A lysine on a helix of C-factor, from Trametes, marks the site where our antibody Fv sits, with nonpolar side chains and a loop close by. Every structure and binding outcome here is computed, and none has been measured.

The target: MASKKTIVHVSSTGGSLGSIERVGARLVSYGMSKTALNMLARKQQAERPDFTILTVCPGWVKTGLGGDAAPLEPSESVAGLMKIITSATESDKGKYVRYNGEIIPW

The starting binder: VH: EVKLEESGGGLVQPGGSMKLSCAASGFTFSDYDMDWVRQSPEKGLEWVAEIDPKEFGYATNYAESVKGRFTISRDDSRSVVYLQMNNLKPEDTGIYYCTGDDFEYWGQGTTLTVSS VL: DIVLTQSPASLAVSLGQRATISCRASESLENYIFARLNWFQQKAGQPPKFLIYAASNLMSGVPARFSGSGSGTDFSLIIHPVEEDDTAVYFCQQHTLTSSTFGGGTKLEIK

Structure prediction before any mutation:
């Protein structure tokens, strides 16, 4: 059996140009860095159609970066991301997805 | 043959607590998500909670209507899934089904009545 | 949560004819990776029985007279030809990675 060739980029909804009206104007530098990562992911998928390239948002997680006010436990985010990574098929190549399965506009 | 058997239902006063159990057999229990779904005449079928297998860290998900009040858990060595229900309300009244393998297998249900 | 609206609430169909049950989602299921629309049958006194997964795929042992179709927000369950054994309530269901919802149900009677 051939092994699965999967690359996962950890991005954020903050890098989504399609979400700007929803996300707002805050955190410009963070947003720009994630948009650059999104571009990398898109170009990788175009270059290697034999790979599964997934771009994921872990949500707002209770970590040092996310803070105690964040609504999401790390274990919930990881469980969702792992399900996406292990279950993705050919039709899912190149998708930009939040931990809960929501497809994020680029 | 897959079997799921719920138990623990009954009559309870508002604000009270109850714990449901679901004994599973006929499949490798530790490999599957398990869910609770309830049914009432007023709301029909309503998904309540899910618990992942060990592979996904036993992560849980809850319907908004029960979050903070209900806790789903499992014991893989005994092939049992539980639902601890606290601060019960009349709208929690219904038949509670245990279901597995993405809703393919269902138990017969156990009835919870929350009434003064 | 994604709200599923079924219509009609009840339906009476002559033996051998076609029954059509609709399910409409409040937002497109294509907005979620892996989100699927499923159909269940529930006869009086029994738990729900899984009929169709992912809009159109029959579960094992389900007769070919059941079929499903649709995508996005609009889905249908079709029973043709209707038999007496089909008297039941039918539910659509969706689930995402973190939640699930059911339609309100459609009662089918054979007249």

HC and LC denote the binder's heavy and light chains, and numbering runs sequentially along each chain. That lysine, target K83, forms salt bridges with HC E50 and D52 in CDR-H2. Nearby, CDR-L1 makes backbone hydrogen bonds to the target's loop, from LC N31 to I103 and from LC I33 to G101. The starting design is our first running best.

Is HC F56→L/LC I33→L predicted to strengthen or weaken the complex?

Result: Weaken it greatly. HC F56 lay against target M82 and K83, and LC I33 against target I84, D92, V97 and G101. Leucine keeps both positions nonpolar but changes their shape. The mutant cannot be placed reliably, so its contacts offer no explanation.

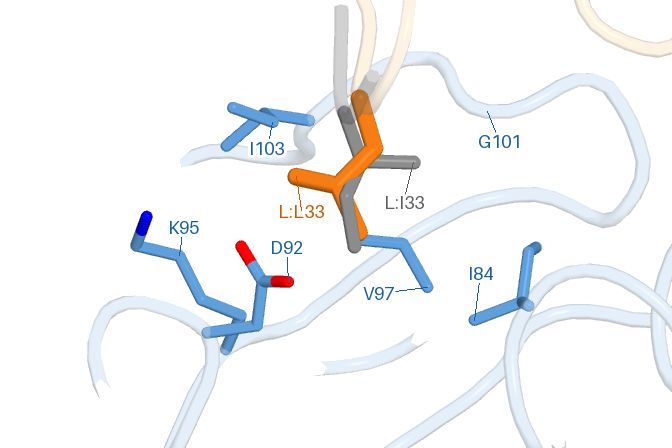
LC I33→L near target I84, V97 and G101, with the old side chain gray, the new one orange and target residues blue. In every panel, a dashed line is a polar contact in that particular model; only those that persist from model to model count as bonds in the text.

Is HC E55→L/LC I33→L expected to weaken the interaction?

Result: Yes, severely. Again no dependable complex emerges. HC E55, in CDR-H2, had no stable contact to lose, so suspicion falls on the recurring LC mutation, though it is not tested alone.

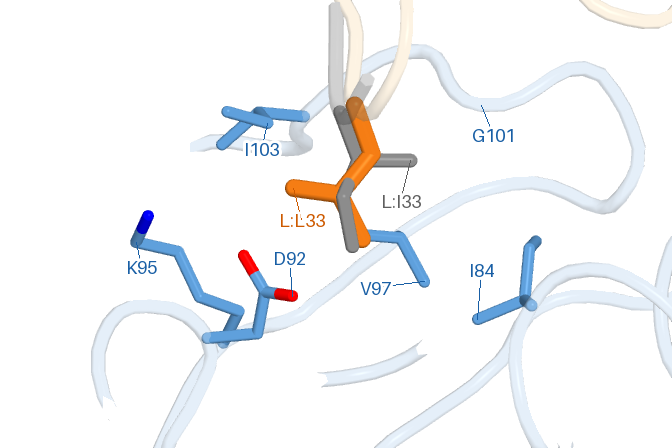
LC I33→L beside target I84, D92, V97 and G101.

Does LC E30→K/Y32→R strengthen predicted binding?

Result: No, it gets far weaker. In CDR-L1, E30 only grazed target I103, while Y32 rested on target G101 and E102. Positive charge might seem to suit E102, but the binder's position becomes uncertain, perhaps for want of the aromatic ring.

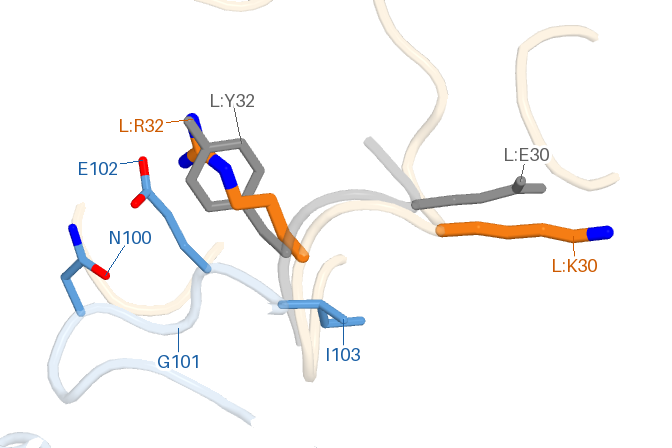
LC E30→K/Y32→R with target G101, E102 and I103.

With HC G57→L/LC L97→M, would the modelled binder hold on more firmly?

Result: Yes, more firmly. In CDR-L3, M97 keeps the leucine's contacts with target K83, I84, N100 and G101 and adds G80, plausibly because its longer, flexible chain reaches further. HC L57 brushes target S75, V78 and A79, where glycine had no lasting contact. Either could supply the gain, which comes despite losing the HC E50 salt bridge and the contact of LC Y32 with target G101. Both mutations enter the running best.

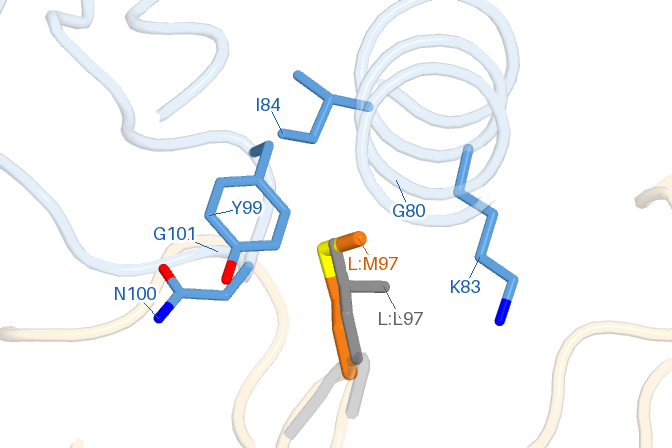
LC L97→M among target G80, K83, I84, N100 and G101.

Is HC L57→T/LC F34→Y predicted to bind worse than the running best?

Result: Yes, far worse. LC F34, in CDR-L1, covered target I84, S87 and A88. An added hydroxyl may be hard to bury there, and threonine shortens HC 57, but without a trustworthy structure both explanations are guesses.

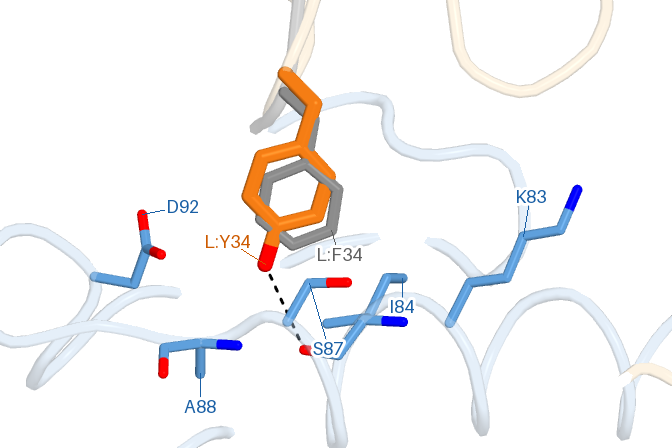
LC F34→Y facing target I84, S87 and A88.

Should we expect LC I33→V/F34→I to strengthen or weaken the complex?

Result: Weaken it drastically, with no clear placement left. These neighbors both touched target I84, and I33 by now also reached target K95. Both replacements are nonpolar but smaller, suggesting that this patch needs filling as well as hydrophobicity.

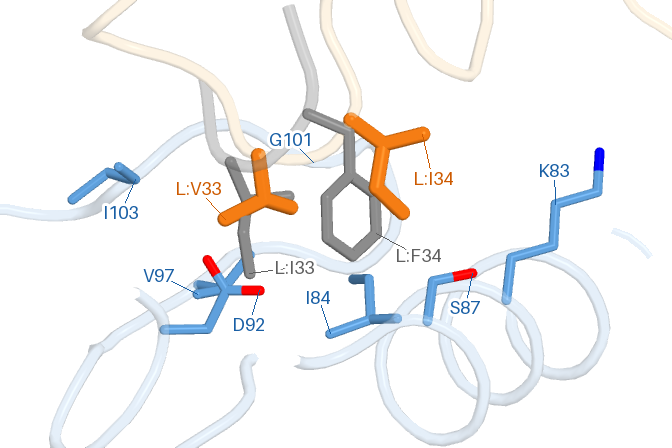
LC I33→V/F34→I around target I84, S87, D92 and V97.

Does LC I33→R/T98→V weaken the computed interaction?

Result: Yes, by a wide margin, and the docking is unresolved. Arginine could in principle pair with target D92, but it brings charge to where isoleucine met target I84 and V97. Valine also removes a hydroxyl from LC 98, which lay against target N100.

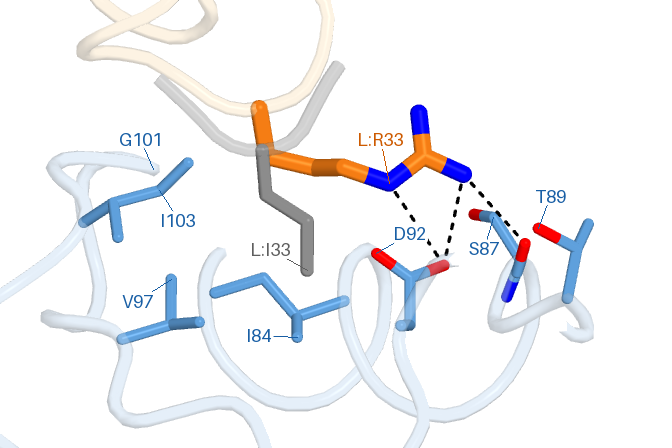
LC I33→R near target I84, D92 and V97.

Is HC F56→Y/LC Y32→I predicted to strengthen binding?

Result: No, binding gets weaker. HC Y56 stays against target M82 and K83 and adds a hydrogen bond to T86, while LC M97 gains a backbone hydrogen bond to target K83. LC I32, however, touches target G101 in place of E102. Losing that ring may outweigh the new bonds, and neither mutation is kept.

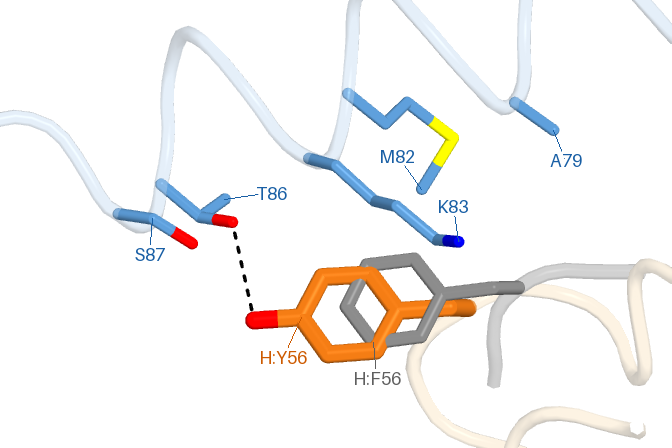
HC F56→Y alongside target M82, K83 and T86.

Given HC L57→R/LC M97→G, would we predict a firmer hold?

Result: No, a much looser one, without a credible bound arrangement. Glycine removes the side chain that spanned the target's helix and loop, from G80 to G101. Arginine meanwhile puts charge near target V78 and A79. Either could be costly.

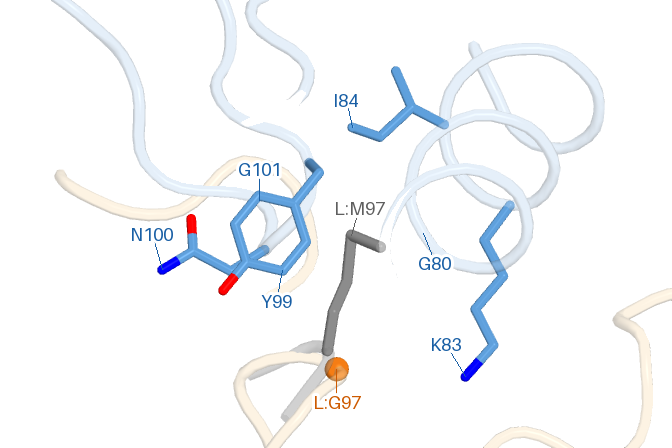
LC M97→G with target G80, K83, I84 and N100.

Is HC F56→Q/LC N31→D modelled as a worse binder than the running best?

Result: No, they are comparable. HC Q56 gives up target M82, keeps K83 and hydrogen-bonds to T86 and S87. LC D31 retains the bond to target I103, which uses only backbone atoms. The HC E50 salt bridge returns, but LC I33 loses target I84 and LC T98 loses target N100. Gains and losses seem to cancel, and the running best stands.

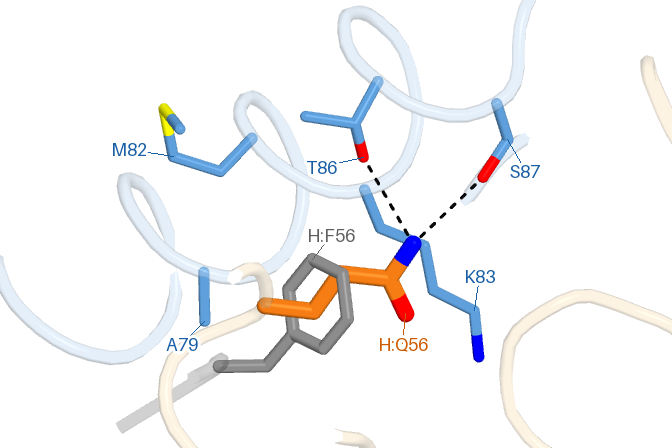
HC F56→Q beside target M82, K83, T86 and S87.

Does LC I33→F/M97→Y strengthen or weaken the predicted complex?

Result: Weakens it sharply. Both original side chains lay against target I84 and G101. Rigid rings may crowd that shared space, although the mutant's placement is too uncertain to show a clash.

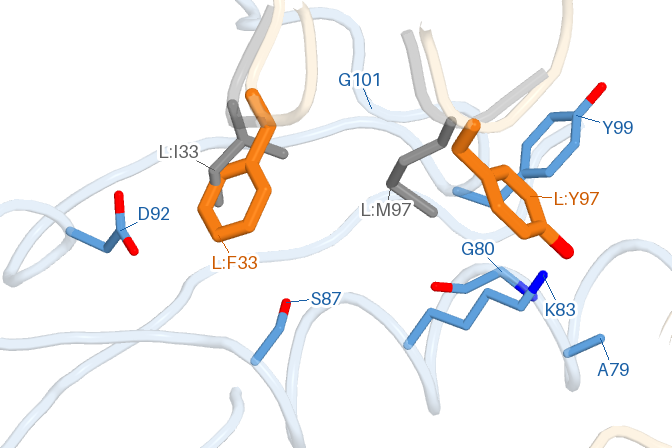
LC I33→F/M97→Y near target G80, K83, D92 and G101.

Will LC Y32→W/L37→M weaken the modelled interaction?

Result: No, it tightens. Where tyrosine touched only target E102, tryptophan spreads across N100, G101 and E102, while LC M97 lets go of G101. A broad, flat ring plausibly suits a loop whose glycine leaves the backbone exposed. LC 37 has no persistent target contact before or after, though it could act indirectly. Both mutations are carried forward.

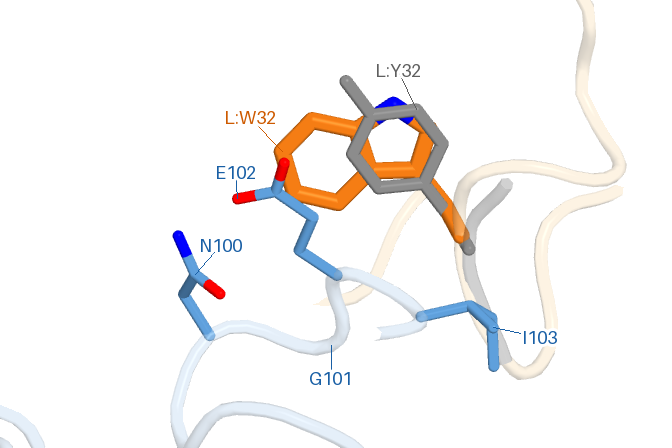
LC Y32→W over target N100, G101 and E102.

Is HC E55→K/F56→Y expected to strengthen binding?

Result: Yes, it strengthens it. Y56 keeps its ring against target M82 and K83 and again hydrogen-bonds to T86, this time with an aromatic side chain still at LC 32. That suggests the tyrosine's earlier setback came from its partner mutation. K55, like the glutamate, merely skims target M82, but the charge reversal may contribute. Both join the running best.

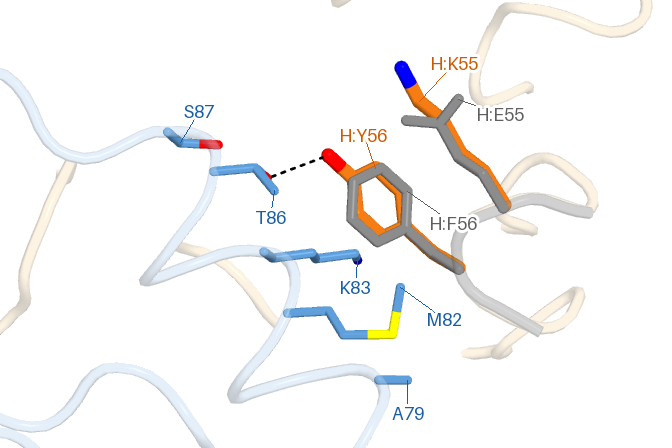
HC E55→K/F56→Y next to target M82, K83 and T86.

With LC I33→L/M97→L, would the predicted grip be firmer?

Result: No, less firm, although leucine at LC 33 now permits a defined complex. L33 keeps target I84, D92 and its backbone bond to G101, but loses K95 and V97. L97 no longer reaches target G80. The HC Y56 hydrogen bond also disappears, as do the contacts of LC W32 with target G101 and LC F34 with target D92. Small shape changes seem to spread across the interface.

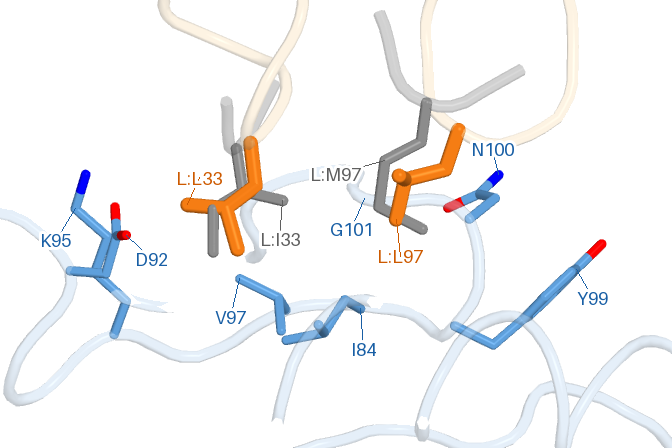
LC I33→L/M97→L among target I84, K95, V97 and G101.

Is LC I33→N/F34→S a worse predicted binder than the running best?

Result: Yes, much worse. N33 keeps target V97 and the backbone bond to G101 but loses I84, D92 and K95. S34 holds none of the phenylalanine's contacts, and LC W32 slips off target N100. The backbone bond apparently cannot make up for lost nonpolar packing.

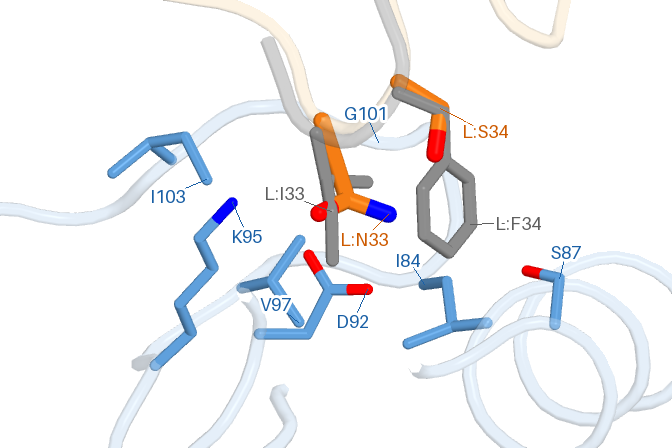
LC I33→N/F34→S with target I84, S87, D92 and V97.

Is LC I33→N/M97→T computed to strengthen or weaken the complex?

Result: Weaken it greatly, leaving no reliable model. Both side chains that flanked target I84 become more polar, and LC 97 becomes shorter, which probably leaves the patch poorly covered.

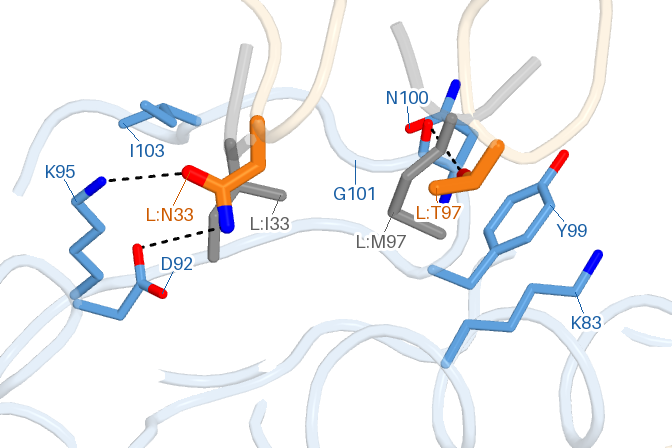
LC I33→N/M97→T near target K83, D92, N100 and G101.

The overall best carries HC E55→K/F56→Y/G57→L and LC Y32→W/L37→M/L97→M. It is predicted to bind far better than the start, with moderate confidence in its modelled interface.

Its sequence: VH: EVKLEESGGGLVQPGGSMKLSCAASGFTFSDYDMDWVRQSPEKGLEWVAEIDPKKYLYATNYAESVKGRFTISRDDSRSVVYLQMNNLKPEDTGIYYCTGDDFEYWGQGTTLTVSS VL: DIVLTQSPASLAVSLGQRATISCRASESLENWIFARMNWFQQKAGQPPKFLIYAASNLMSGVPARFSGSGSGTDFSLIIHPVEEDDTAVYFCQQHTMTSSTFGGGTKLEIK

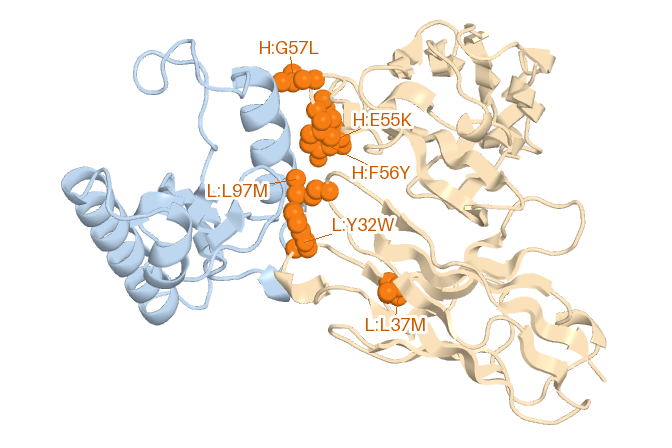
The whole final complex, target pale blue and binder pale orange, with side chains that differ from the start as orange spheres.

So what does this target want? The predictions favor closely fitted nonpolar side chains around target I84: isoleucine at LC 33, phenylalanine at LC 34 and methionine at LC 97. Along the target's N100 to I103 loop, they favor a broad aromatic at LC 32, with LC T98 beside N100 and backbone hydrogen bonds from LC 31 and 33. On the helix, the best model has HC E50 and D52 both paired with target K83, HC L57 against S75, and a tyrosine at HC 56 that combines ring packing with a hydrogen bond to T86.

The predictions disfavor shrinking, enlarging or adding polarity at LC 33 and 34, putting a very short or aromatic residue at LC 97, and removing the ring at LC 32. Every mutant that replaces LC I33 fares worse, even with leucine. Because all mutations came in pairs, each preference remains an inference.